Antibody Fv variants against a bacterial transposase

Target, a bacterial transposase or one domain of it: MTSIDLLKFMLPDFLVDHFEVVSANDTEEILHLYFEEKIKPPKEFDTLELVSKGFQDEITIQDFPLRGKLVYLHIKRRRWTNKSNGEIIKRDWTLVAKGTRMTEEFAAFLKEINR

Starting Fv, with heavy (HC) and light (LC) chains each numbered sequentially: VH: QVQLVQSGAEVKKPGASVKVSCKASGYTFTGYAINWMRQAPGQGLEWMGIISPYSGLATYADKFQGRVTFTLDTSISTAYMELSRLRSDDTAVYYCARGRFFFLFPEYWGQGTLVTVSS VL: DVVMTQSPLSLPVTLGQPASISCRSSQSLGEKKLPNFLHWYLQKPGQSPQLLIYLVSNRRSGVPDRFSGSGSGTDFTLKISRVEAEDVGVYYCMQQLSLPFTFGQGTKLEIK

Structure prediction before any mutation:
């Protein structure tokens, strides 16, 4: 078992299910976590033949300052190309989150990640 | 200010058990993991395992598998380490330490608890 | 288990002089793009260990800037640019890549 497996228990399941932690910058006052969307093709488009087209621009989401420390989530979401028609495919994170417990904080997070 | 205060020194005979307490203050207890380490006299540090109050899960170093148990009492912000079937080579100072947020490595340490096992 | 080997194990230093402590791991501590999981602790005489440097090179708040950490992969170094009397104690590196977490044997720093 690696430390990465232990660190995943500190993160919400939604983040761990869809994103990898690729980098972090930690100070006494601020924690920066850097995420990339997993390369696995989106299940909701499994009838399409998709090829990875890299990442969208990174977005930054401020998590609440709990325990006296600010947490910033720096998230790179992916794009894919539909091989049959050339369309660019991006996930709708509100749809991906269907069935997840919806708190006010999580709803705000979903709005930010769909930017 | 984060503080971890451990229970006092103990003298035990081989075959007995010991339970060390670690009372936390100055932070939200359920937000941070607790590491346990020990240090035999004149020796280096040895990691025994970690418990997360967030998940309730404990992970033990294989060396202590089957002999050590970590528990929590969140109502009094206290972690416990119980080591059973004590041997003379379990004589050591035992430390609890709060893990760094997210990264889990020991950051704030208790004062240590000397456990002496002698026949 | 990942073995952490420190060198030297005993380090007598004249006040005001630099000191350097090496820590080598039996396997690389790098994982993808994540920081190397290597930390440094100081145990002053009669005290509990205290965190000095985390994730290779980050000084904990309150640690003087004469302490610095560097390295990657399997080779890591703690440097003290000018040793002071309060720096006396045993220095440990610790790896956090894989369970169990393991410490080096310790380096005892003493003033000559």
């Amino acid at each position: 078992m690696t430390s990465i497996d232990l660190l995943k228990f500190m993160l919400p399941d939604f983040l761990v299910d869809h994103f990898e932690v690729v980098s972090a910058n930690d100070t006494e006052e601020i924690l920066h976590l850097y995420f990339e969307e997993k390369i696995k093709p989106p299940k909701e488009f499994d009838t399409l033949e998709l090829v990875s087209k890299g990442f969208q621009d990174e977005i930054t989401i401020q998590d609440f300052p709990l325990r006296g420390k600010l947490v910033y989530l720096h998230i790179k979401r992916r794009r894919w190309t539909n091989k049959s028609n050339g369309e660019i495919i991006k996930r709708d994170w509100t749809l991906v989150a269907k069935g997840t417990r919806m708190t006010e904080e999580f709803a705000a997070f979903l709005k930010e990640i769909n930017r | 200010q984060v503080q971890l205060v451990q229970s006092g020194a103990e003298v035990k005979k081989p075959g007995a058990s010991v339970k060390v307490s670690c009372k936390a203050s100055g932070y939200t207890f359920t937000g941070y993991a607790i590491n346990w380490m020990r240090q035999a006299p004149g020796q280096g540090l040895e990691w025994m395992g970690i418990i997360s109050p967030y998940s309730g899960l404990a992970t033990y170093a294989d060396k202590f598998q089957g002999r050590v148990t970590f528990t929590l009492d969140t109502s009094i912000s206290t972690a416990y380490m119980e080591l059973s079937r004590l041997r003379s080579d379990d004589t050591a100072v035992y430390y609890c330490a709060r893990g760094r947020f997210f990264f889990l490595f020991p950051e704030y340490w208790g004062q240590g608890t000397l456990v002496t096992v002698s026949s | 288990d990942v073995v952490m080997t420190q060198s030297p194990l005993s380090l007598p230093v004249t006040l005001g002089q630099p000191a350097s402590i090496s820590c080598r791991s039996s396997q690389s501590l790098g994982e993808k793009k994540l920081p190397n999981f290597l930390h440094w602790y100081l145990q002053k005489p009669g005290q509990s260990p205290q965190l000095l440097i985390y994730l290779v090179s980050n000084r904990r708040s309150g640690v003087p800037d004469r302490f610095s950490g560097s390295g990657s992969g399997t080779d890591f170094t703690l440097k003290i640019s000018r040793v002071e009397a309060e720096d006396v104690g045993v220095y440990y590196c610790m790896q956090q890549l894989s369970l169990p977490f393991t410490f080096g044997q310790g380096t005892k720093l003493e003033i000559k």

All structures and effects on binding described here are computed predictions, not laboratory measurements.

Variant 1 makes the change LC p.Leu99Trp in the starting design, which serves as the reference. This CDR-L3 leucine rests against target Met1 and Leu6 and shares a backbone hydrogen bond with Met1. Predicted binding is weaker, and the change is dropped. The variant cannot be placed reliably on the target, but the indole may be too bulky for this spot at the target's N-terminus.

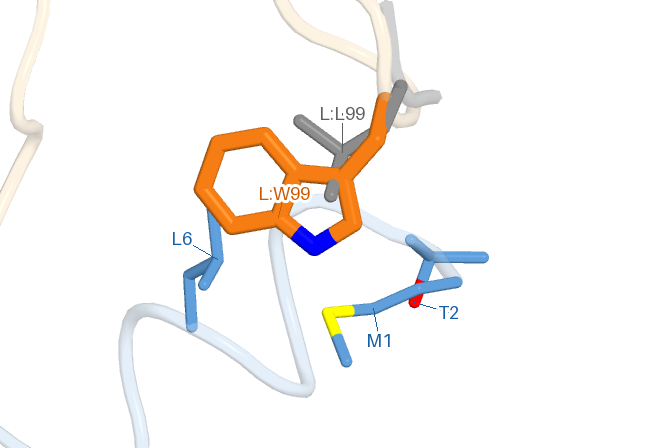
LC p.Leu99Trp overlaid on the reference pose, with the old side chain gray, the new one orange and target Met1, Thr2 and Leu6 blue. In every panel, a dashed line is a polar contact in that particular model; only those that persist from model to model count as bonds in the text.

Variant 2 carries HC p.Phe101Ser in CDR-H3, where the ring contacts target Met10, Leu31 and Arg67. The calculation disfavors it, so the reference stands. No dependable pose emerges; a small polar serine probably leaves this largely nonpolar patch uncovered.

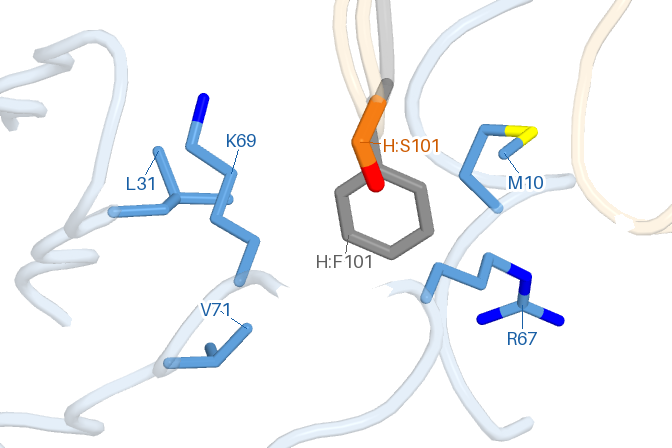
HC p.Phe101Ser on the reference pose, with target Met10, Leu31, Arg67, Lys69 and Val71.

Variant 3 combines HC p.Phe103Glu with LC p.Gln96Asp. The CDR-H3 phenylalanine lies against target Ala24, Asp26 and Leu31, and the backbone of the CDR-L3 glutamine hydrogen-bonds to target Ser3. Computed binding goes down, and neither change is kept. The new contacts are uncertain. Glutamate could lose the ring's packing and repel target Asp26, but its effect cannot be separated from that of the LC change.

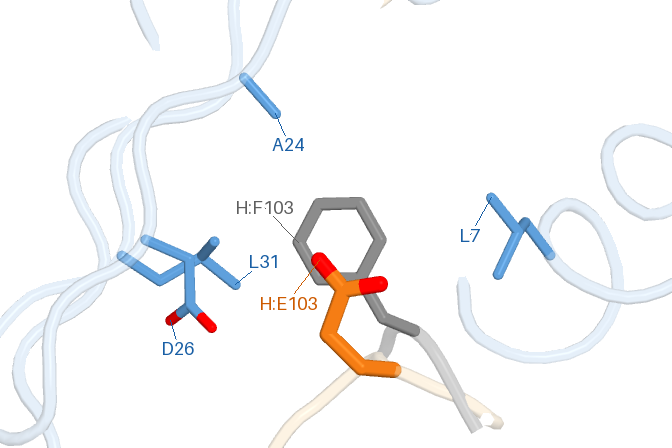
HC p.Phe103Glu on the reference pose, with target Leu7, Ala24, Asp26 and Leu31.

Variant 4 has LC p.Gln96Leu alone, at the residue whose backbone bonds to target Ser3. The modelled interface deteriorates, and glutamine stays. There is no trustworthy structure to inspect. Since leucine has the same backbone groups, the cause may be indirect, perhaps an effect of side-chain shape or polarity on the loop.

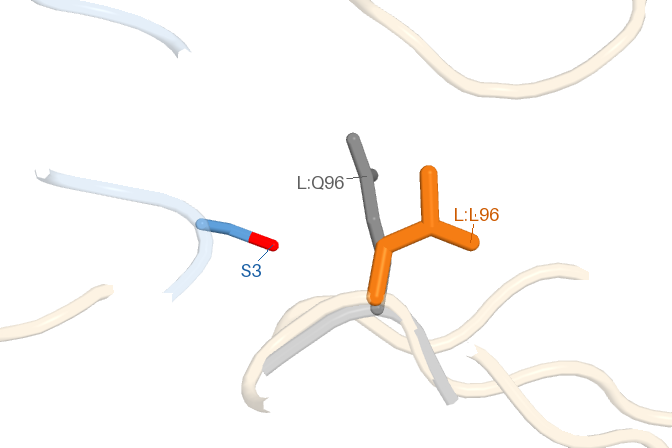
LC p.Gln96Leu on the reference pose, with target Ser3.

Variant 5 pairs LC p.Leu34Ile with LC p.Tyr54Val. The CDR-L1 leucine touches target Ile4, Val21, Val22 and Ser23 and bonds backbone to backbone with Val22. The framework tyrosine leans on target Asp26 and hydrogen-bonds to its backbone. The pair is disfavored by the calculation and set aside. Its binding geometry is unresolved. Isoleucine's branching may fit the target strand poorly, and valine lacks tyrosine's reach and hydroxyl, so either could be responsible.

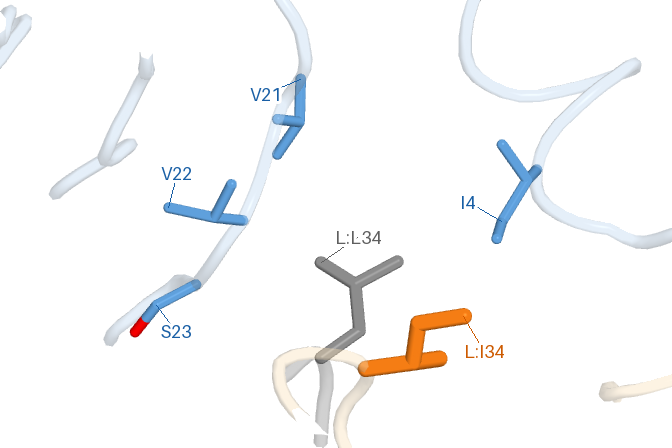
LC p.Leu34Ile on the reference pose, with target Ile4, Val21, Val22 and Ser23.

Variant 6 introduces HC p.Phe102Val in CDR-H3, where the ring sits among target Leu7, Met10, Leu11, Leu31 and Leu33. Predicted binding is weaker, leaving the reference as it is. The model settles on no clear pose. Valine is hydrophobic too, but is likely too short to fill this space between the target's helix and strand.

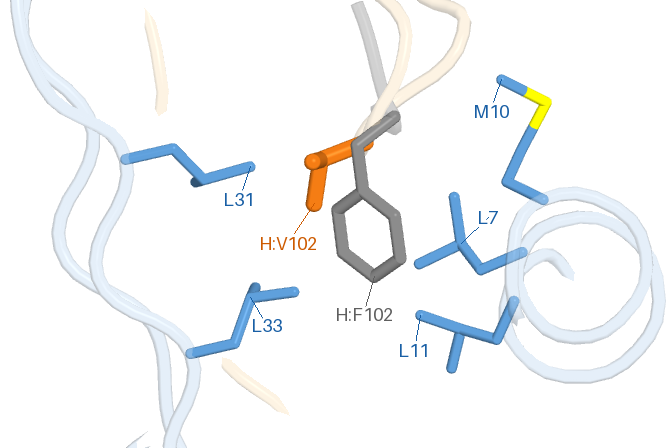
HC p.Phe102Val on the reference pose, with target Leu7, Met10, Leu11, Leu31 and Leu33.

Variant 7 carries LC p.Gln96Asn, shortening by one methylene the residue whose backbone bonds to target Ser3. Computed binding goes up sharply, and this variant becomes the reference. Asparagine makes the same bond, so its own contacts do not explain the gain. Elsewhere, HC Ser52 now touches target Phe9 and hydrogen-bonds to its backbone, and HC Phe102 trades target Leu31 for Val21. HC Leu104 loses its packing against target Leu7, as does LC Leu34 against target Val22. The shorter amide may let the loops settle differently across the site.

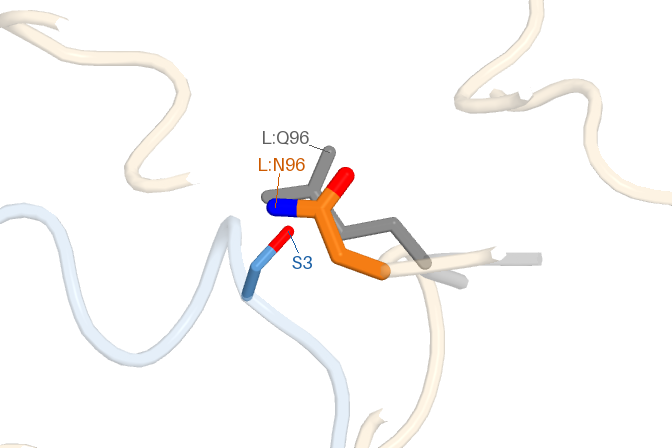
LC p.Gln96Asn with target Ser3.

Variant 8 adds HC p.Glu107His and LC p.Arg60Ala to the new reference. The CDR-H3 glutamate lies near the like-charged target Glu28, which the CDR-L2 arginine only grazes. Predicted binding is much weaker, and both changes are discarded. Histidine finds no stable target contact, alanine stays marginal, and LC Tyr54 loses the hydrogen bond it makes to the backbone of target Glu28 in this reference. Any relief of repulsion seems to be outweighed, possibly because one of the original residues supports the antibody's loop structure.

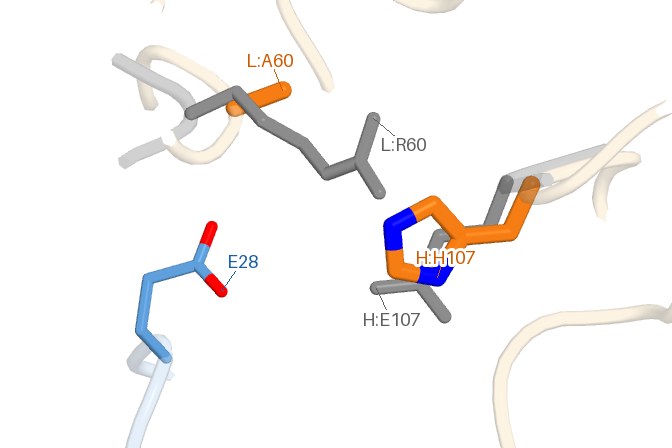
HC p.Glu107His and LC p.Arg60Ala with target Glu28.

Variant 9 joins LC p.Tyr54Arg to LC p.Asn96Asp. The tyrosine lies against target Glu28 and bonds to its backbone, while the asparagine's backbone bonds to target Ser3. The calculation strongly disfavors the pair, and the reference holds. The complex is too uncertain to assign contacts. Although arginine looks suited to an acidic loop, losing the ring may be costly, as may putting a charge at LC position 96.

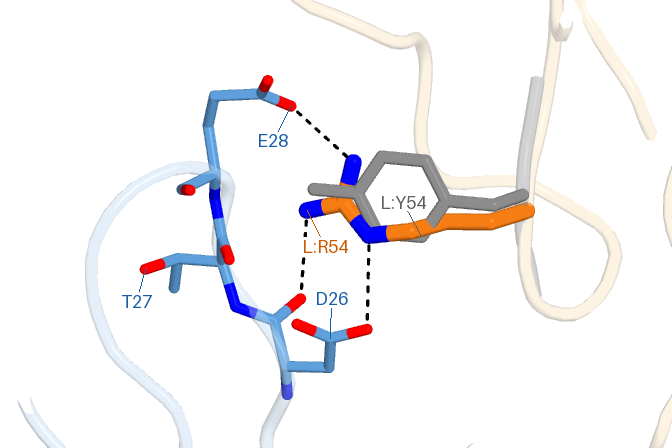
LC p.Tyr54Arg with target Asp26, Thr27 and Glu28.

Variant 10 consists of HC p.Tyr32Val and LC p.Asn96Thr. The CDR-H1 tyrosine hydrogen-bonds to the backbone of target Arg67, and the asparagine has its main-chain bond to target Ser3. Computed binding goes down steeply, so neither is carried forward. No reliable arrangement is predicted. Valine's side chain cannot hydrogen-bond, and threonine replaces an amide with a branched side chain; either or both may matter.

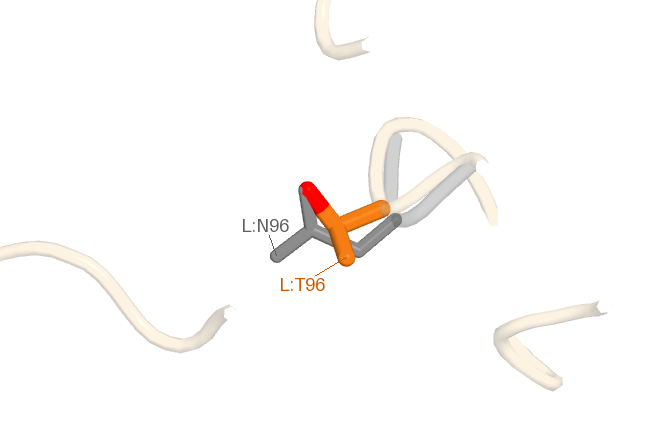
LC p.Asn96Thr on the reference pose, with no target residue near enough to draw.

Variant 11 makes the change HC p.Phe101Ala, removing the ring that contacts target Met10, Leu31 and Arg67. The modelled interface deteriorates, and phenylalanine is retained. Alanine only brushes target Arg67. HC Arg100 gains packing against target Asp26 but loses its salt bridge to Glu28, while HC Phe102 slips off target Leu11 and LC Lys33 off target Ser23. Together with the serine variant, this suggests that the problem is lost bulk more than added polarity.

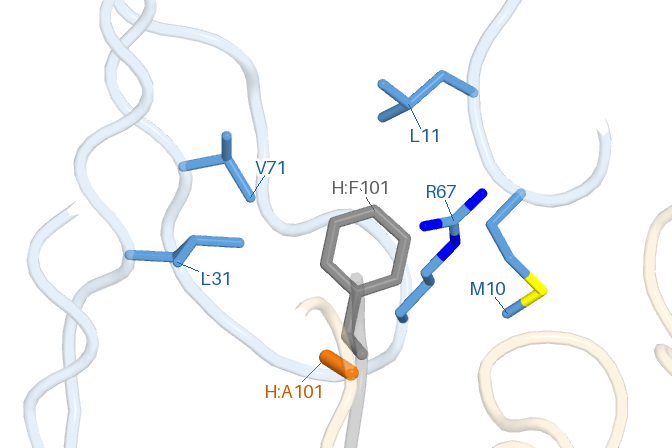
HC p.Phe101Ala with target Met10, Leu11, Leu31, Arg67 and Val71.

Variant 12 places LC p.Ser98Pro in CDR-L3, at a serine in only faint contact with target Met1 and Thr2. Predicted binding is far weaker, and the change is not kept. The model cannot position this variant with confidence. Proline restricts the backbone and may disturb neighboring LC Leu97 and Leu99, which form main-chain bonds with target Ser3 and Met1.

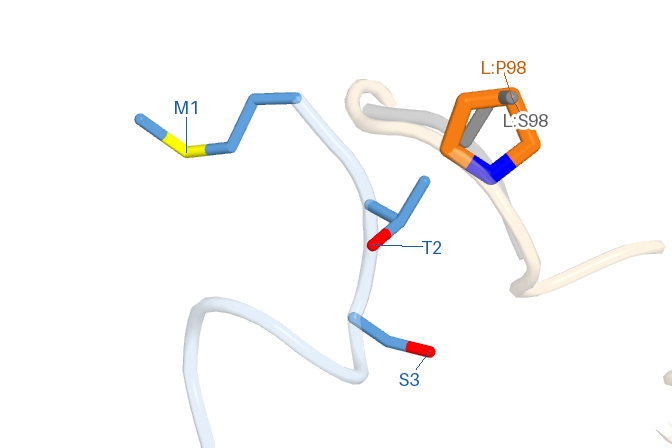
LC p.Ser98Pro on the reference pose, with target Met1, Thr2 and Ser3.

Variant 13 combines HC p.Arg100Ala with LC p.Ser98Gly. The CDR-H3 arginine forms salt bridges with target Asp26 and Glu28 and bonds to the backbone of Thr27, though it also lies near the positive target Lys69. The serine skims target Met1 and Thr2. This pair is heavily disfavored by the calculation and dropped. Its pose remains undetermined. Losing the salt bridges is a plausible cause, but glycine could also loosen CDR-L3.

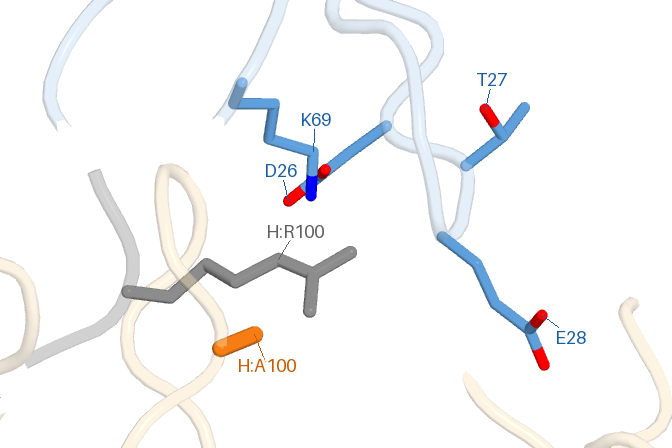
HC p.Arg100Ala with target Asp26, Thr27, Glu28 and Lys69.

Variant 14 has LC p.Ser61Ile in CDR-L2, where serine touches target Glu28 and bonds to it through its own backbone. Computed binding is about level, and the reference stays. Isoleucine keeps both contacts, although LC Tyr54 loses its bond to the backbone of target Glu28. The swap is probably tolerated because the bond at LC position 61 needs no particular side chain.

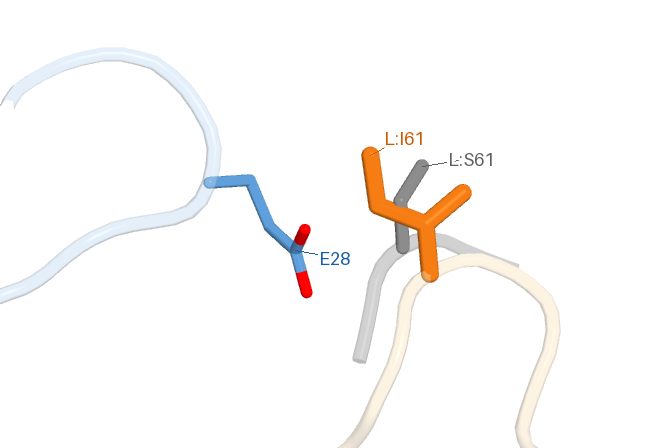
LC p.Ser61Ile with target Glu28.

Variant 15 carries LC p.Arg59Tyr, at a CDR-L2 residue that scarcely reaches target Glu28. Predicted binding is essentially unchanged, and the change is not adopted. Tyrosine is just as peripheral, which may explain the tolerance. LC Ser61 loses its bond and packing with target Glu28 at no evident net cost.

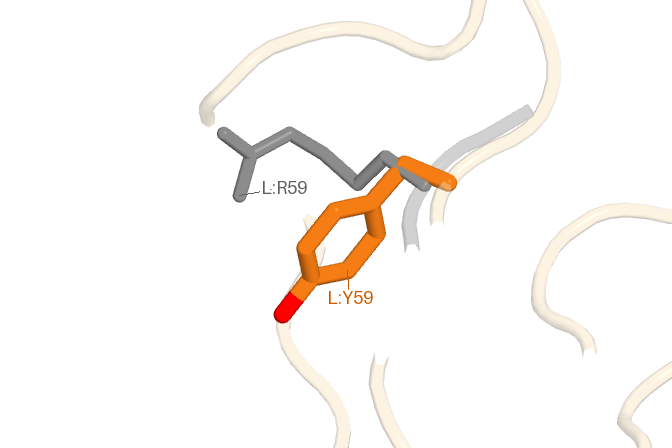
LC p.Arg59Tyr, with no target residue close enough to show.

Variant 16 pairs HC p.Gly31Lys with LC p.Ser61Arg. The CDR-H1 glycine has only glancing contact with target Met10 and Arg67, and the serine touches and bonds to target Glu28. The modelled interface improves, making this variant the reference. Lysine hydrogen-bonds to the backbone of target Pro65 and lies along Leu66. Arginine keeps the serine's contacts and adds salt bridges to target Glu28 and Glu29. HC Tyr32 and Phe101 shift from target Arg67 to Leu66, and HC Arg100 gives up its bridge to target Glu28. Longer reach on one side and charge pairing on the other could both help, but neither change is tested alone.

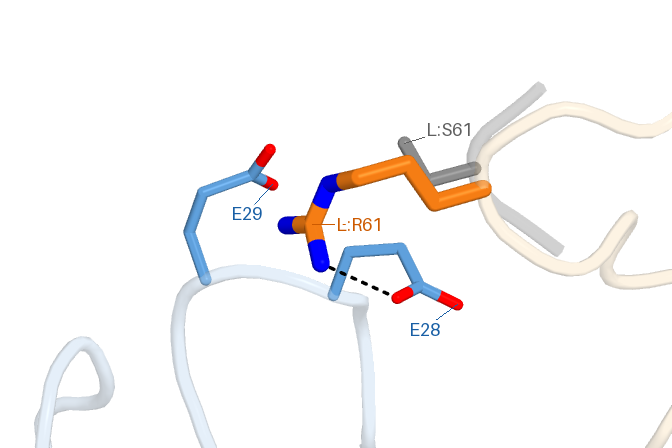
LC p.Ser61Arg with target Glu28 and Glu29.

The best design overall is variant 16, which differs from the start by HC p.Gly31Lys, LC p.Ser61Arg and LC p.Gln96Asn. Its predicted binding is far stronger than that of the start, and its interface is modelled with moderate confidence.

Its sequence: VH: QVQLVQSGAEVKKPGASVKVSCKASGYTFTKYAINWMRQAPGQGLEWMGIISPYSGLATYADKFQGRVTFTLDTSISTAYMELSRLRSDDTAVYYCARGRFFFLFPEYWGQGTLVTVSS VL: DVVMTQSPLSLPVTLGQPASISCRSSQSLGEKKLPNFLHWYLQKPGQSPQLLIYLVSNRRRGVPDRFSGSGSGTDFTLKISRVEAEDVGVYYCMQNLSLPFTFGQGTKLEIK

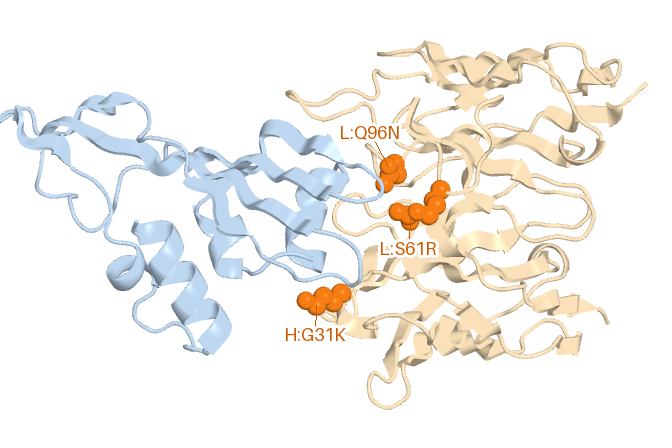
The whole final complex, with the target pale blue, the binder pale orange and the side chains that differ from the start as orange spheres.

Against this target, the predictions favor large hydrophobic side chains in CDR-H3. In the final model, HC Phe101 covers target Leu31, Phe64 and Leu66, HC Phe102 meets target Leu7, Val21 and Leu33, and HC Phe103 and Leu104 extend that surface. The evidence is clearest at HC positions 101 and 102, where smaller residues are disfavored as single changes. At the target's acidic stretch from Asp26 to Glu29, the favored design offers positive charge from HC Arg100 and LC Arg61 and a hydrogen-bonding ring from LC Tyr54, while the long HC Lys31 reaches target Pro65 and Leu66. Support for these residues comes only from modelled contacts and paired changes.

At the target's N-terminus, the predictions favor a CDR-L3 that keeps its backbone hydrogen bonds, with asparagine at LC position 96 and leucine at 99. They argue against leucine at LC 96, proline at LC 98 and tryptophan at LC 99, and less conclusively against aspartate or threonine at LC 96 and glutamate at HC 103. LC positions 59 and 61 appear more tolerant, but sparse contact with the target does not by itself make a residue safe to change.